The binder covers a mostly helical surface on its target, a flagellar hook-associated protein 2 C-terminal domain-containing protein from Roseburia. There, a patch of nonpolar side chains and a tyrosine lies beside charged arginine and glutamate residues.

Target sequence: MSTKVSSGVSLSTNYFLRNFYTNNQKAAKTSGRSGYSNVELSYEDSRALNRAAKRISKSDFGSDTDEKDDDLNDTSKAAIEAFVDTYNYTVTSGKSSSDYETKRYVKQLNTLSKKHADELEDLGITINSDGTLDLNKDLLKTANNSKARKLLSPDQEYPQKLVKLSRKMNSAVQENIMSLISTQNMHIDISL

Starting binder, a 64-residue miniprotein: SMHERFYARLEYFRDKLERGEKLTPAEFAELMSIFANAPKLSPDEEEDIVDVAFKILLILLLRN

Computed backbone of the complex, before any changes:
Amino acid sequence: MSTKVSSGVSLSTNYFLRNFYTNNQKAAKTSGRSGYSNVELSYEDSRALNRAAKRISKSDFGSDTDEKDDDLNDTSKAAIEAFVDTYNYTVTSGKSSSDYETKRYVKQLNTLSKKHADELEDLGITINSDGTLDLNKDLLKTANNSKARKLLSPDQEYPQKLVKLSRKMNSAVQENIMSLISTQNMHIDISL
Amino acid sequence: SMHERFYARLEYFRDKLERGEKLTPAEFAELMSIFANAPKLSPDEEEDIVDVAFKILLILLLRN
């Protein structure tokens, strides 16, 4: 389990991402809190999506020259599942944001996914009307490396733009946080 | 090192806020100075410091 805020310096990037993802999922499920909860979720979600997209770029989907078109290995399936989860959290928290730029990047994620809907469906992923993704794990189990390469190879548009859009969205959330802090700074009391 | 100093101060701020205490104006100014000086760190060190600092800001926003 991740230590709360302090863990990033003392842990490997892989362990930090896993623990961060778990904490983020928990916060999203229990949140009914104010707009501050949405800003926290958008910061954490967009960062987690960026890491999940980068993890996909490092996954082994084999080669076109392989004699057999193997099924996805467990590591690749886990990377795709983590991507779907973090994507859905990012869309959900970002749509609820009061920040225009954050909402704009959610729309760009939706547009990107719609452009690649056929390749997503080959992996068992469909796009819901609310912009979230539905993952059919039974279909993912039968998906082949060649199907994954068409969408998720590091030279493909989809993972490249996922990395770029999630980073831009996280930057927009950072700017929103700084704006909110500047407003609150006017009311910080001096300790006596 | 600068990285170690920043991390230690950020942990101090986090621990203080987790006890329900407020940051003083000087401590808040120090937190903002860490953000301003983070680009002087290596890229990996900067990313770590900025993430920890934003998590502290989120605690501040949610508790105040």

All structures and changes in binding described here are computed, and none has been checked by measurement. Each step makes one or more replacements in the template, meaning the best binder so far.

## Step 1: Phe54His

Phe54, in the binder's third helix, rests against target Tyr43, Gln174, Ile177 and Met178. Should you expect Phe54His to boost binding?

Prediction: No, expect a decline. The variant has no reliable modelled position on the target. The smaller, more polar histidine probably suits this largely nonpolar patch poorly.

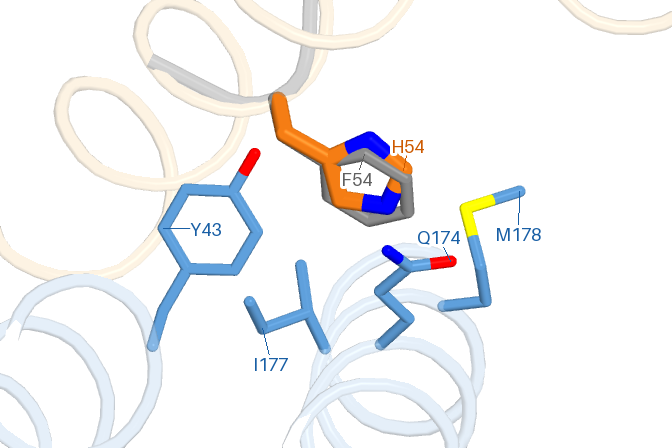
Phe54His, with the old side chain in gray, the new one in orange, and target Tyr43, Gln174, Ile177 and Met178 in blue. Only one of the repeated predictions is pictured each time, with dashes for its possible hydrogen bonds; the description keeps to bonds found in a majority of the models.

## Step 2: Ile56Trp

Ile56, also in the third helix, makes no consistent contact with the target. How would you rate Ile56Trp?

Prediction: Harmful, most likely. The binder's placement becomes uncertain. No lost contact explains this, though the bulky tryptophan may be hard to accommodate.

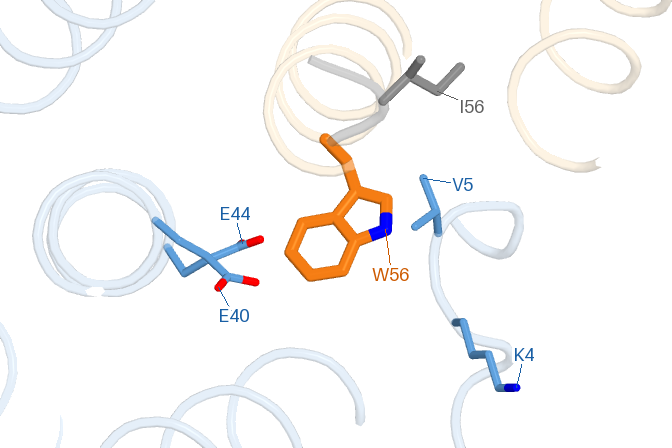
Ile56Trp, with target Lys4, Val5, Glu40 and Glu44.

## Step 3: Phe28Met

Phe28, in the binder's second helix, touches target Ile181, Asn185 and Ile188. Is Phe28Met predicted to strengthen or weaken binding?

Prediction: Neither; predicted binding stays about the same. The binder shifts, and methionine keeps only the contact with target Ile188, suggesting that the ring is dispensable. The template retains Phe28.

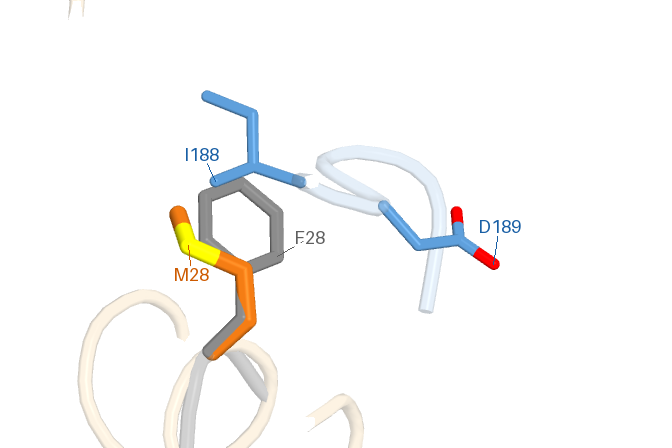
Phe28Met, with target Ile188 and Asp189.

## Step 4: Glu18Tyr

Glu18, in the binder's first helix, has no regular partner on the target. If the template acquires Glu18Tyr, which way does binding move?

Prediction: Probably nowhere. The binder repositions, but tyrosine finds no lasting contact either, and it is not kept.

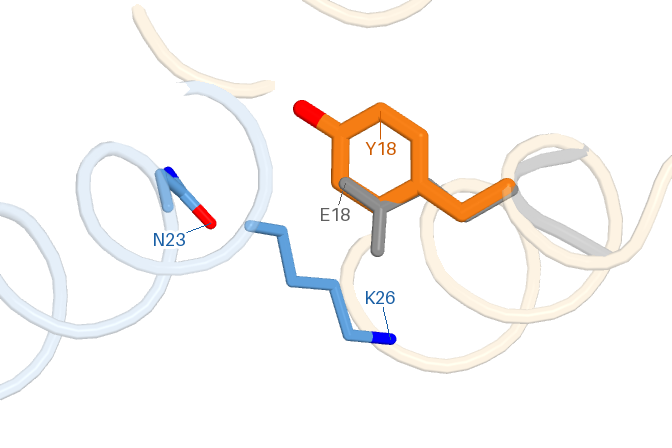
Glu18Tyr, with target Asn23 and Lys26.

## Step 5: Arg63His

Arg63, in the loop at the binder's end, does not steadily touch the target. Should you expect Arg63His to boost binding?

Prediction: Yes, a boost is likely. The binder settles differently, yet histidine also lacks a steady partner, so its contacts do not explain the gain. His63 joins the template.

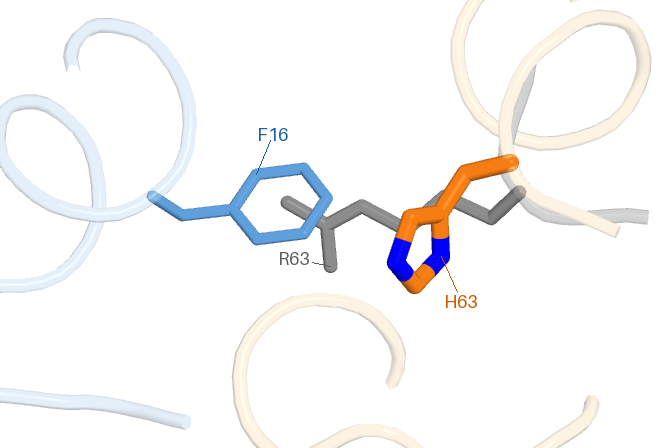
Arg63His, with target Phe16.

## Step 6: Glu18Gln and Phe54His

In this template, binder Glu18 lies against target Phe16, while binder Phe54 still meets target Tyr43, Gln174, Ile177 and Met178. How would you rate Glu18Gln with Phe54His?

Prediction: Very harmful, most likely. No dependable bound arrangement emerges. Step 1 makes histidine a suspect, but the share due to Glu18Gln is unknown.

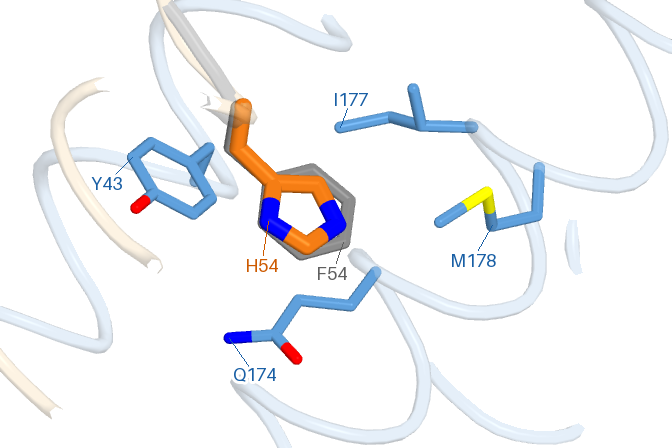
Phe54His, with target Tyr43, Gln174, Ile177 and Met178.

## Step 7: Glu18Gln and Phe35Trp

Binder Glu18 touches target Phe16, and Phe35, in the binder's second helix, touches target Met178. Is Glu18Gln with Phe35Trp predicted to strengthen or weaken binding?

Prediction: It is predicted to weaken it. The variant cannot be placed with confidence. Tryptophan might crowd target Met178, or the lost charge might matter; neither replacement is tested alone.

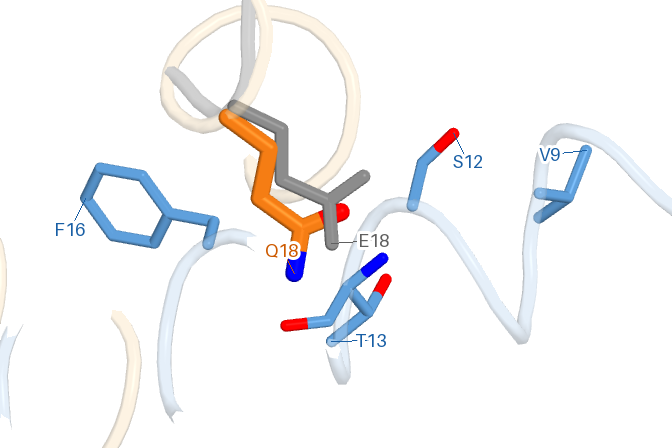
Glu18Gln, with target Val9, Ser12, Thr13 and Phe16.

## Step 8: Phe35Met and Leu58Lys

Binder Phe35 meets target Met178, and Leu58, in the binder's third helix, nestles among target Val39, Glu40, Tyr43 and Ile177. If the template acquires Phe35Met and Leu58Lys, which way does binding move?

Prediction: Sharply downward, most likely. How the variant would sit is unclear. Placing a charged lysine among mostly nonpolar neighbours is a plausible cause, although losing the Phe35 ring may contribute.

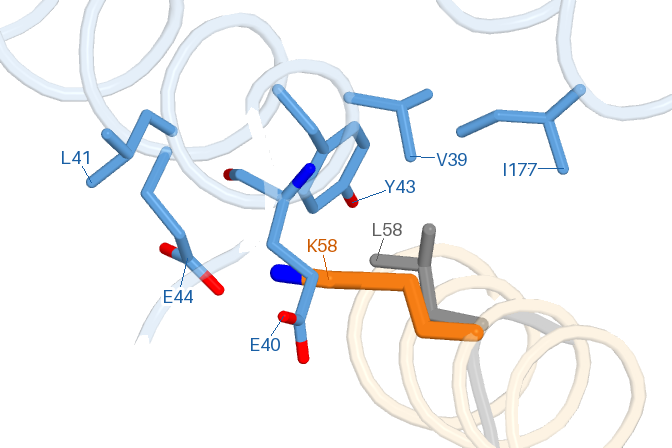
Leu58Lys, with target Val39, Glu40, Tyr43 and Ile177 among the residues drawn.

## Step 9: His3Tyr and Leu60Ile

His3, in the binder's first helix, has no stable target contact, while Leu60, in its third, grazes target Ile181 and Gln184. Should you expect His3Tyr with Leu60Ile to boost binding?

Prediction: Yes, a boost is likely. The binder shifts, its Tyr3 brushes target Thr13, and its Ile60 sits against target Ile181. Isoleucine's branching may give a closer nonpolar fit, but the credit cannot be divided. Both replacements enter the template.

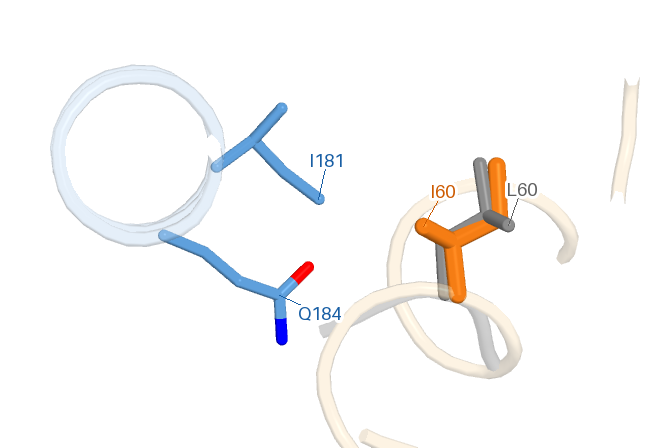
Leu60Ile, with target Ile181 and Gln184.

## Step 10: Asp44Leu and Phe54Leu

In the binder's third helix, Asp44 has no consistent partner, whereas Phe54 contacts target Tyr43, Gln174, Ile177 and Met178. How would you rate Asp44Leu with Phe54Leu?

Prediction: Harmful, most likely. Leu44 finds no partner, and Leu54 misses target Met178. As the binder moves, its Leu58 loses target Tyr43, while its Glu47 gains a salt bridge to target Arg51. The lost packing may outweigh that bridge, though either replacement could be responsible.

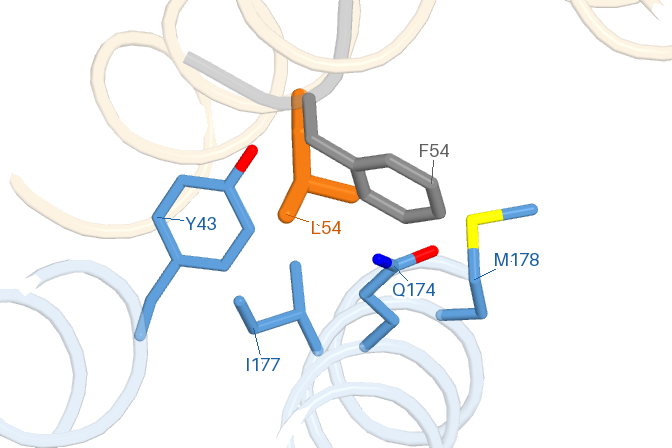
Phe54Leu, with target Tyr43, Gln174, Ile177 and Met178.

## Step 11: Asn64Leu

Asn64, at the binder's tip, lightly touches target Gln184. Is Asn64Leu predicted to strengthen or weaken binding?

Prediction: It is predicted to weaken it. Leucine reaches target Met186 and His187, and binder Lys22 meets target Asp189. However, the binder shifts and its Leu61 loses a backbone hydrogen bond to target Gln184. The added contacts may come at the cost of a poorer overall fit.

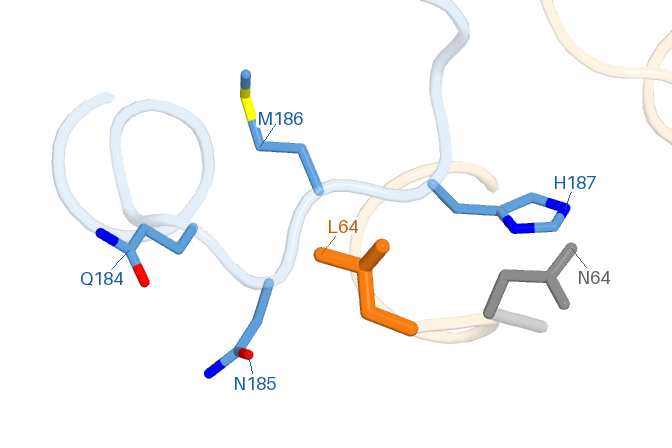
Asn64Leu, with target Gln184, Asn185, Met186 and His187.

## Step 12: Arg14Thr

Arg14, in the binder's first helix, makes no lasting target contact. If the template acquires Arg14Thr, which way does binding move?

Prediction: It probably stays flat. The binder adjusts and threonine meets target Phe16, a contact that apparently adds little. The template keeps Arg14.

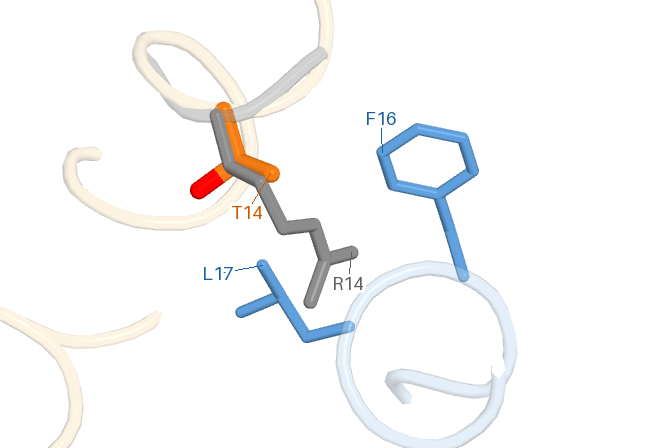
Arg14Thr, with target Phe16 and Leu17.

## Step 13: Phe54Leu

The ring of binder Phe54 spans target Tyr43, Gln174, Ile177 and Met178. Should you expect Phe54Leu alone to boost binding?

Prediction: No, expect a decline. Leucine keeps the other partners but loses target Met178. The binder shifts, its Leu58 leaves target Val39 and Tyr43, and its Glu47 again pairs with target Arg51. Since histidine also fares poorly, this site seems to need both the size and the nonpolar character of phenylalanine.

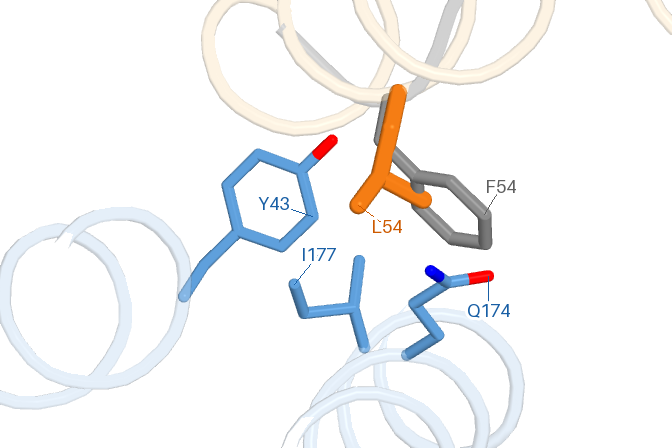
Phe54Leu, with target Tyr43, Gln174 and Ile177.

## Step 14: Tyr7Arg and Leu61Ala

Tyr7, in the binder's first helix, has no steady partner. Leu61, in its third, lies against target Leu180 and Ile181 and makes a backbone hydrogen bond to target Gln184. How would you rate Tyr7Arg with Leu61Ala?

Prediction: Very harmful, most likely. The modelled complex becomes unreliable. Alanine probably leaves a gap where leucine fits, but Tyr7Arg could also disturb the binder's own fold.

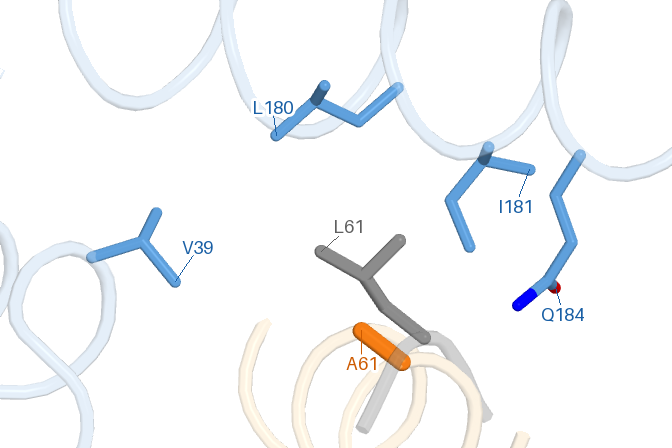
Leu61Ala, with target Val39, Leu180, Ile181 and Gln184.

## Step 15: Leu62Phe

Leu62, at the end of the binder's third helix, touches target Ser37 and Glu40. Is Leu62Phe predicted to strengthen or weaken binding?

Prediction: It is predicted to strengthen it greatly. Phenylalanine keeps both partners and adds target Val39. The binder shifts, and its His63 now rests against target Glu40 and hydrogen-bonds to it. Binder Leu58 gives up target Val39, and binder Leu61 loses its hydrogen bond to target Gln184. The larger ring probably fills this edge of the site better while bringing the histidine into reach. Phe62 is kept.

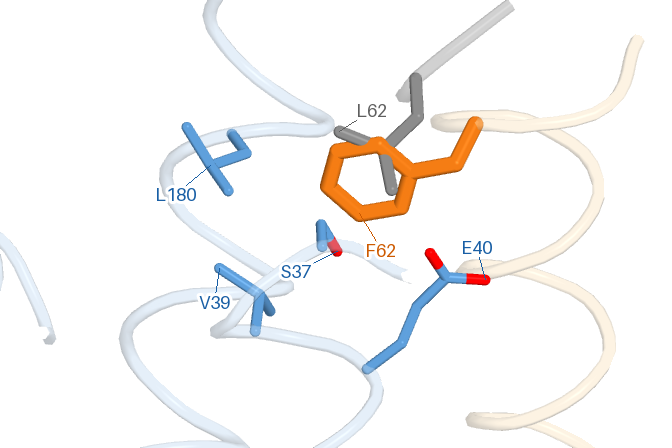
Leu62Phe, with target Ser37, Val39, Glu40 and Leu180.

## What this target wants from a binder

The best design carries His3Tyr, Leu60Ile, Leu62Phe and Arg63His. It is predicted to bind far better than the starting binder, with a confidently modelled interface.

Final sequence: SMYERFYARLEYFRDKLERGEKLTPAEFAELMSIFANAPKLSPDEEEDIVDVAFKILLIILFHN

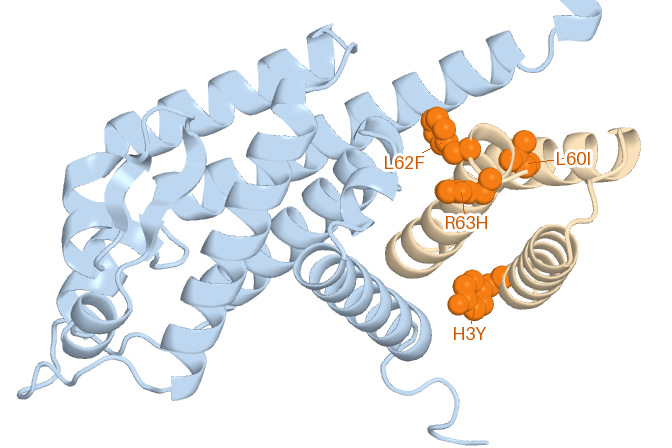
The final complex, with the target in pale blue, the binder in pale orange and the side chains that differ from the start as orange spheres.

The predictions favor an interface carried by the nonpolar face of the binder's third helix. They favor phenylalanine at binder position 54, against target Tyr43, Ile177 and Met178, and at position 62, against target Ser37, Val39 and Glu40. Binder Leu57, Leu58, Ile60 and Leu61 supply aliphatic packing along the target's Ile177 to Ile181 stretch. From the second helix, binder Phe35 covers target Met178, and binder Phe28, where methionine is tolerated, covers target Ile181.

Polar contacts flank this core. Binder Glu47 and Asp51 form salt bridges with target Arg47, Asp51 also hydrogen-bonds to target Tyr43, and binder His63 hydrogen-bonds to target Glu40.

In the binder, the predictions argue against a smaller or more polar residue at 54, tryptophan at 56 and leucine at 64. Lysine at 58, alanine at 61 and replacements of Phe35 also look risky, though that evidence comes only from paired replacements.